The target was an SH3 domain-containing protein from Amycolatopsis, possibly one domain of it: MDCSHPHSNKDSASGRTTTVLRYRTGPQNNCTALGQAARGTLIYYHCWTSGESVGGVSTWTWGRVAGTQHEGWFSDKYLDDGGSTKKC

The starting binder was a nanobody: QVQLVESGGGLVQAGDSLTLSCAASGRTDITKVSGWFRQHPGKEREFVASIIHYTGSTYYADSVKGRFTISRDDVKNMVYLQMNSLKPEDTAVYYCAARRIKFFSSSPSDYNYWGQGTQVTVSS

The site centred on a target loop containing Asp81, Gly82, Ser84 and Thr85, together with Trp48, Val57 and Asp76. The nanobody met it with Lys32 in CDR1, Tyr54 in CDR2, and Ile101, Lys102 and Phe103 in CDR3. Numbering runs sequentially along each chain, without an antibody scheme. All structures and binding outcomes here came from computation rather than measurement.

Each step tested replacements in the binder against the parent sequence, the best design up to that point.

## Step 1: K102S and F103S

Both CDR3 residues became serine. Lys102 had formed a salt bridge with the target's Asp76, hydrogen-bonded to the backbone of its Asp81, Gly82 and Ser84, and lain against its Gly82 and Thr85. Phe103 had rested on the target's Val57 and Gly82.

The variant was predicted to bind far worse and could not be placed reliably. Serine offers neither a charge nor a broad nonpolar surface, so either loss could have been responsible.

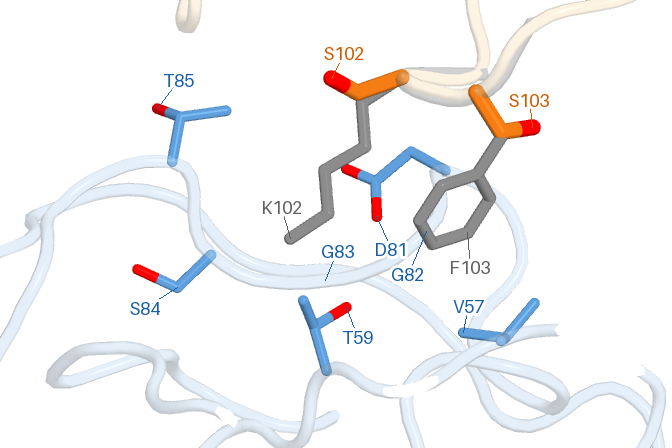
K102S and F103S overlaid on the parent's pose near target Val57 and Asp81 to Thr85, with old side chains gray, new ones orange and target residues blue. Here and below, any dashes link polar atoms that lie close in one sampled model; some don't hold up in repeat predictions, and the text doesn't count them.

## Step 2: F103L

Leucine replaced the ring that covered the target's Val57 and Gly82. This was predicted to destabilize the complex greatly, and no dependable pose emerged. Hydrophobicity alone seemed insufficient: glycine leaves its backbone exposed, and a flat ring may cover it better than a branched chain does.

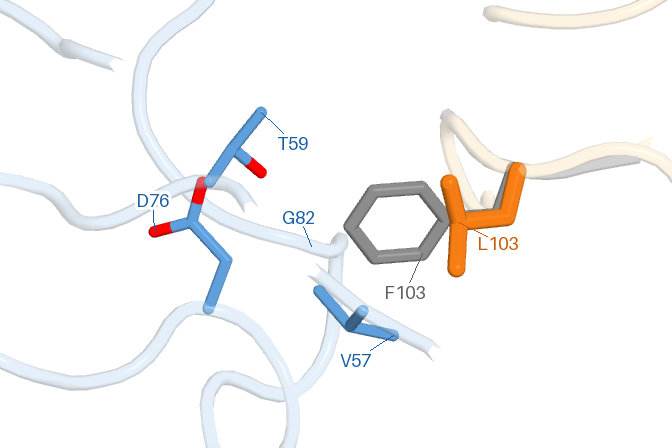
F103L overlaid on the parent's pose beside target Val57 and Gly82.

## Step 3: Y54H and F103Y

Histidine replaced Tyr54, which lay against the target's Trp48 and Thr85, while Phe103, on the target's Val57 and Gly82, gained a hydroxyl. The pair was far inferior by the score.

Tyr103 kept both contacts and added hydrogen bonds to the target's Thr59 and Gly82 backbone. His54 kept Thr85 but lost Trp48. That loss may have been costly, or the new bonds may not have repaid the removal of water from the hydroxyl.

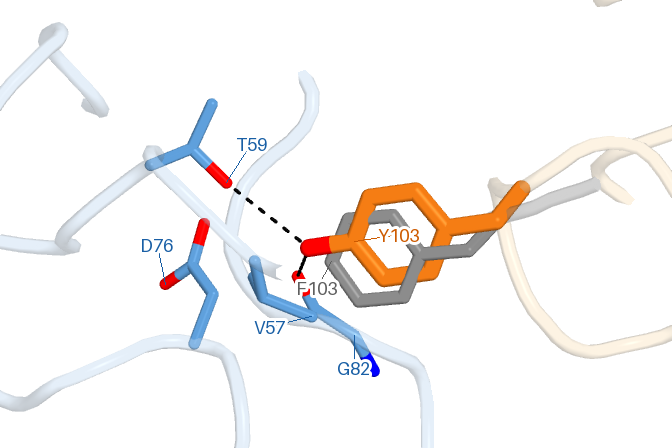
F103Y among target Val57, Thr59, Asp76 and Gly82.

## Step 4: I101A and F103Y

Ile101, which touched the target's Asp81, shrank to alanine, and tyrosine again replaced the phenylalanine over the target's Val57 and Gly82. By the model, this variant was much less likely to bind, and its position was uncertain. Reduced packing at 101 and added polarity at 103 were both plausible causes.

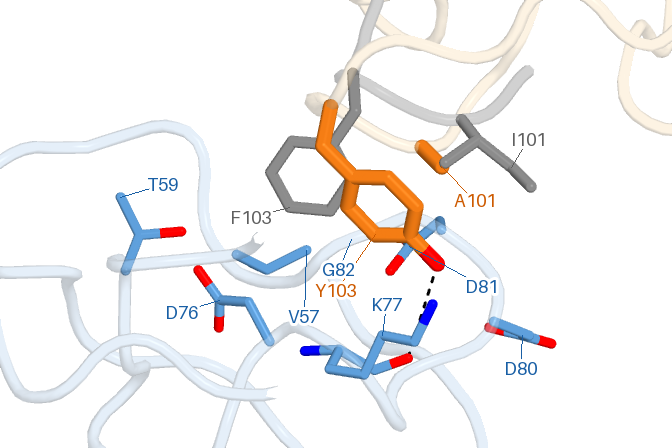
I101A and F103Y near target Val57, Thr59, Asp81 and Gly82.

## Step 5: Y54L and F103Y

Leucine took the place of the ring against the target's Trp48 and Thr85, and tyrosine that of the ring against its Val57 and Gly82. The combination was predicted to diminish binding sharply, leaving no trustworthy pose. F103Y had now appeared in three poor variants, but always with a second replacement that could explain the result.

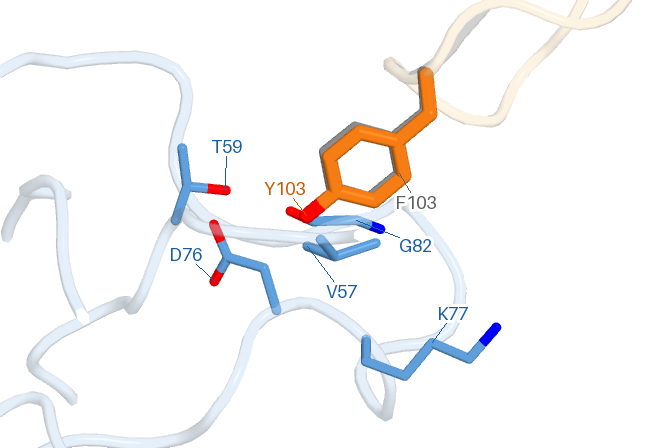
F103Y overlaid on the parent's pose near target Val57, Thr59 and Gly82.

## Step 6: K102Y

Tyrosine replaced the lysine that linked the target's Asp76 to its Asp81–Thr85 loop. Predicted binding was far worse, and the model settled on no clear arrangement. A bulky neutral ring cannot form the salt bridge, and probably fitted poorly where a slender chain had been.

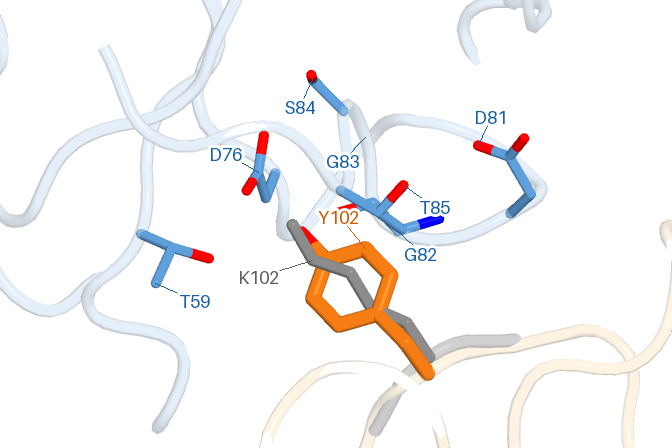
K102Y overlaid on the parent's pose among target Asp76 and Asp81 to Thr85.

## Step 7: K102V

The same lysine, with its salt bridge and loop contacts, became valine. This too was predicted to destabilize the complex severely, with no reliable pose. Valine is short and uncharged, so excess bulk was unlikely to be the only problem at this position.

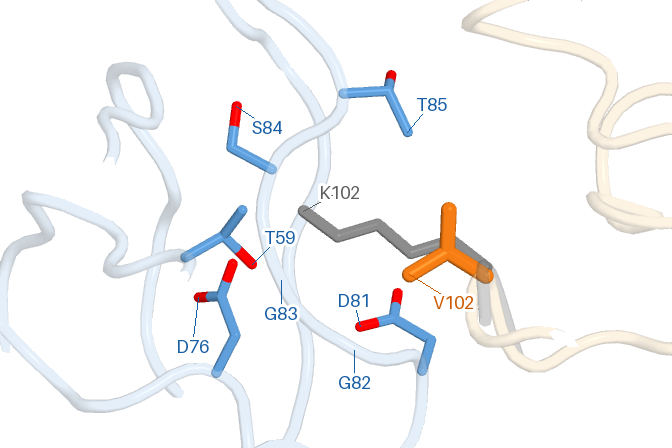
K102V overlaid on the parent's pose among target Asp76 and Asp81 to Thr85.

## Step 8: T55N and I101T

Asparagine replaced Thr55, a CDR2 residue with no lasting target contact, and threonine replaced Ile101 beside the target's Asp81. The variant was predicted to bind better and became the parent sequence.

Thr101 still touched Asp81, Asn55 made no consistent contact, and the binder's Tyr54 gained one with the target's Thr59. A polar residue may have suited the aspartate, or Asn55 may have adjusted CDR2. The two effects could not be separated.

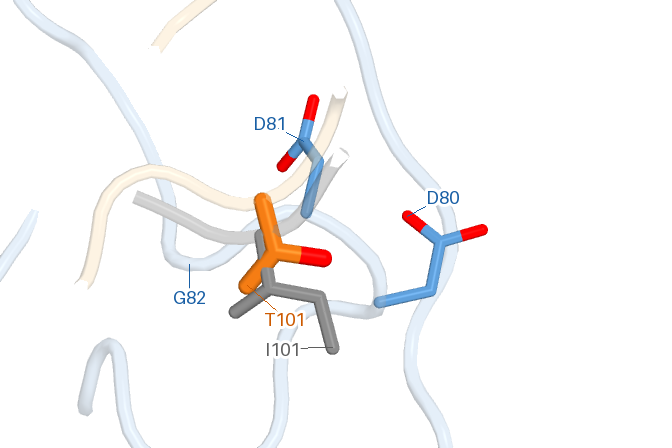
I101T beside target Asp80, Asp81 and Gly82.

## Step 9: K102R

Arginine replaced Lys102, whose contacts included the target's Asp76 and, by now, Gly83 within the loop. By the model, the variant was far less likely to bind, and its placement was unreliable. Positive charge was evidently not enough. Lysine's compact ammonium tip probably fitted among the carboxylate and backbone oxygens in a way that the wide, flat guanidinium group could not.

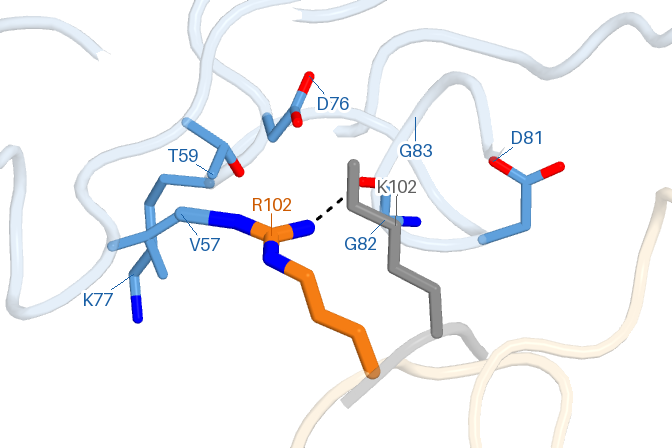
K102R near target Asp76, Asp81, Gly82 and Gly83.

## Step 10: G56D

Gly56 in CDR2, which had no persistent contact with the target, became aspartate. The replacement was predicted to boost binding and was carried forward. Asp56 formed no stable contact either, so the interface did not explain the gain. An effect on the loop's shape was one possibility.

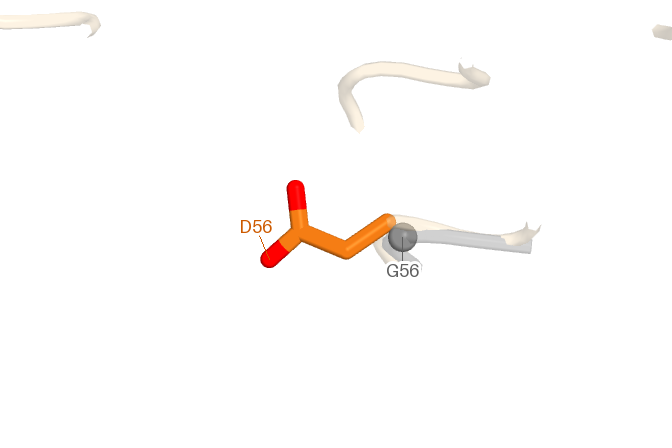
G56D, with no target residue close enough to be drawn.

## Step 11: Y54L and F103Y

This pair returned in the updated parent sequence, where Tyr54 touched the target's Trp48, Thr59 and Thr85, and Phe103 its Val57 and Gly82. The variant was again far inferior by the score and lacked a credible pose. The intervening replacements had apparently not made these two positions jointly more tolerant.

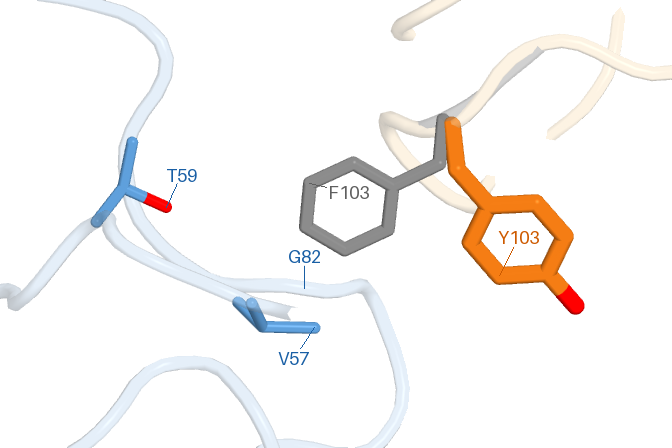
F103Y overlaid on the parent's pose beside target Val57, Thr59 and Gly82.

## Step 12: D29E and R100K

Both replacements preserved charge. Asp29 in CDR1 had only grazed the target's Ser12 and Ala13, and Arg100 in CDR3 its Asp81. Predicted binding was essentially unchanged, and the parent sequence stayed. Glu29 and Lys100 made the same faint contacts, consistent with positions on the rim, where exact shape matters less.

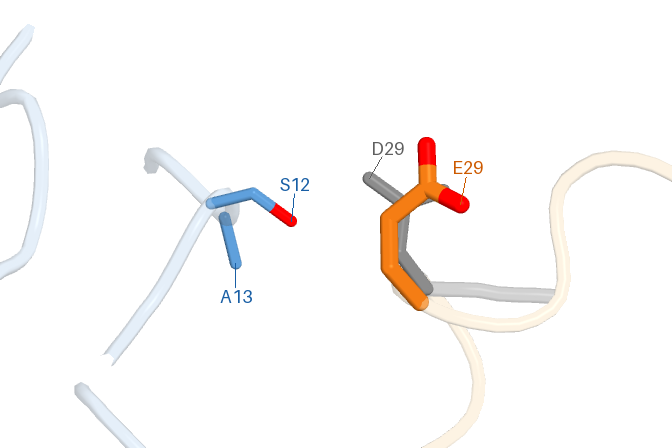
D29E near target Ser12 and Ala13.

## Step 13: T101F

Phenylalanine replaced the threonine touching the target's Asp81. The variant was about level with the parent sequence by the score and was not kept. The ring spread across the target's Asp80, Asp81 and Gly82, but the binder's Phe103 lost its contact with Gly82. Gain and loss may have cancelled.

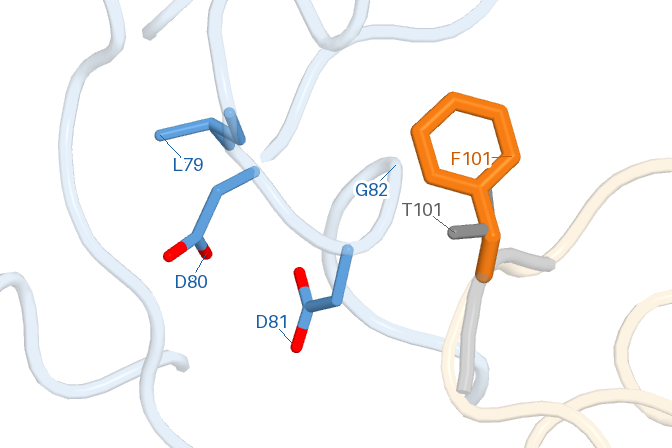
T101F beside target Leu79, Asp80, Asp81 and Gly82.

## Step 14: I52A and T101F

The same replacement next to the target's Asp81 was combined with alanine at Ile52, a CDR2 residue without regular target contact. Together they were predicted to stabilize the complex, and both entered the parent sequence.

Phe101 again covered the target's Asp80 to Gly82, while Ala52 still made no steady contact. The binder's Asp29 gained a hydrogen bond to the target's Ser12, Lys32 a contact with Asp81, and His53 one with Thr85. In exchange, the binder's Tyr54 left the target's Thr59, and Lys102 lost its Thr85 contact and its hydrogen bond to Gly82.

Since T101F alone had been neutral, the gain pointed to I52A, by itself or in concert with the ring. The smaller side chain may have let the binder's loops settle differently.

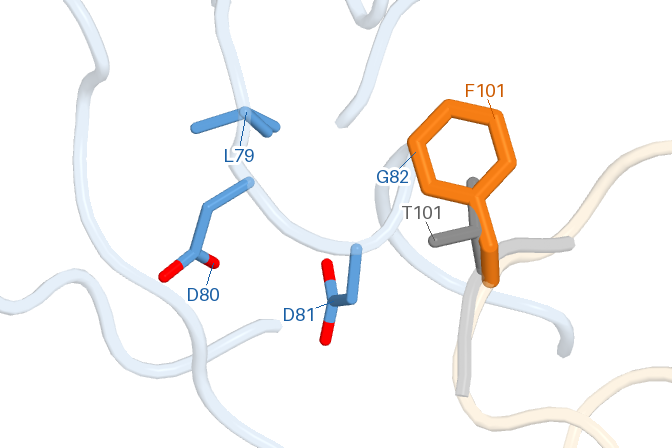
T101F, made together with I52A, beside target Leu79 to Gly82.

## Step 15: Y54D

Aspartate replaced Tyr54, which lay against the target's Trp48 and Thr85 and now also had a backbone hydrogen bond with Trp48. The variant was predicted to bind much worse, with no well-defined pose. A short carboxylate prefers water and was probably a poor substitute for a ring beside tryptophan.

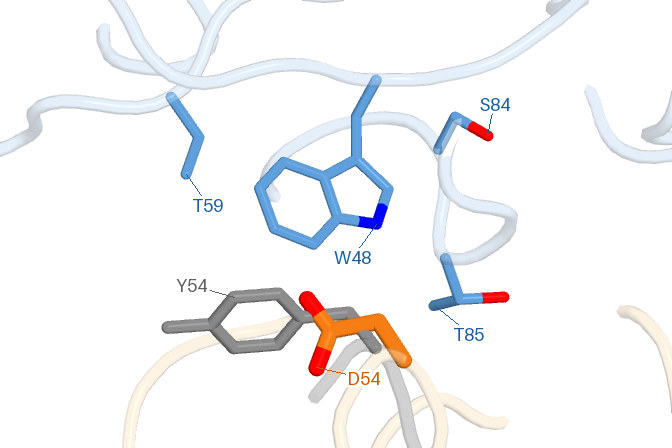
Y54D overlaid on the parent's pose near target Trp48 and Thr85.

## Step 16: Y54E and R100Y

Glutamate replaced the tyrosine on the target's Trp48 and Thr85, and tyrosine replaced Arg100, which only brushed the target's Asp81. The pair was predicted to diminish binding greatly and could not be positioned with confidence. The aspartate result made Glu54 a likely cause, although Tyr100 may have contributed.

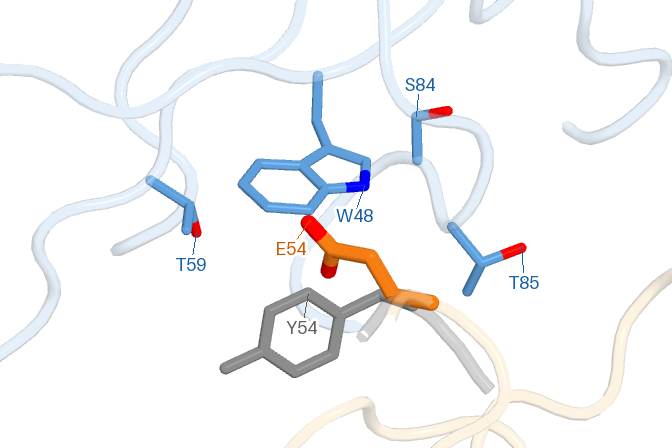
Y54E overlaid on the parent's pose near target Trp48 and Thr85.

## Step 17: Y54F and F101H

Tyr54, against the target's Trp48 and Thr85, lost its hydroxyl, and Phe101, over the target's Asp80 to Gly82, became histidine. By the model, the variant was about as likely to bind as the parent sequence, which was retained.

Phe54 kept both packing contacts, though not the backbone hydrogen bond, and His101 touched only Asp81. The binder's Lys102 traded packing on the target's Ser84 for Thr85, and His53 lost Thr85. The ring at 54 thus seemed to matter more than its hydroxyl.

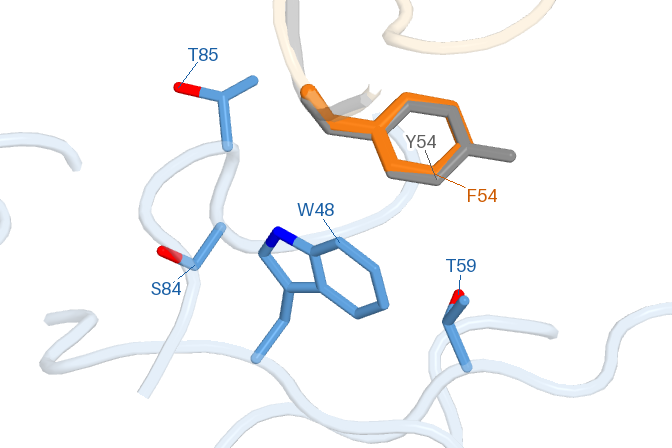
Y54F beside target Trp48, Thr59, Ser84 and Thr85.

## The resulting design

The best design overall came from step 14: QVQLVESGGGLVQAGDSLTLSCAASGRTDITKVSGWFRQHPGKEREFVASIAHYNDSTYYADSVKGRFTISRDDVKNMVYLQMNSLKPEDTAVYYCAARRFKFFSSSPSDYNYWGQGTQVTVSS

It differed from the start by I52A, T55N, G56D and I101F, and was predicted to bind far better, with a confidently modelled interface. Only one of these four positions consistently touched the target. The complex also held salt bridges from the binder's Lys32 to the target's Asp81, and from framework Asp74 to the target's Lys86.

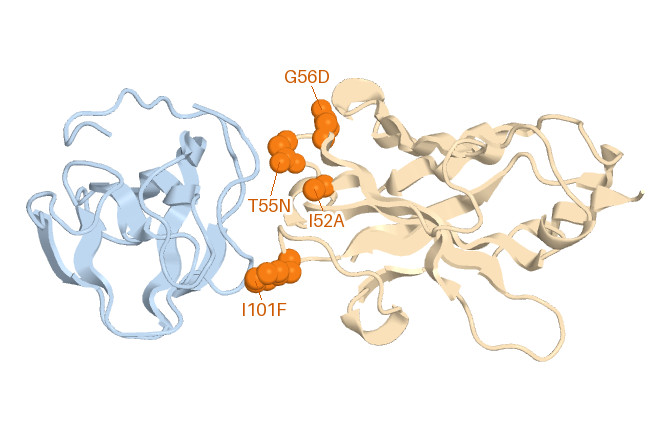
The final complex, with the target pale blue, the binder pale orange and side chains that differ from the start as orange spheres.

The predictions favored three anchors on the binder. Position 102 called for lysine, reaching the target's Asp76 and the neighbouring loop backbone. Position 103 called for phenylalanine against the target's Val57, and position 54 for tyrosine or phenylalanine against its Trp48 and Thr85. Position 101 accepted varied side chains beside the target's Asp81, and the gains came with changes just off the interface, at binder positions 52, 55 and 56.

The predictions argued against exchanging Lys102, even for arginine, and against leucine at 103 or an acid at 54. Histidine or leucine at 54, alanine at 101, and serine or tyrosine at 103 also warranted caution, though each fared poorly in a pair and was never tested alone.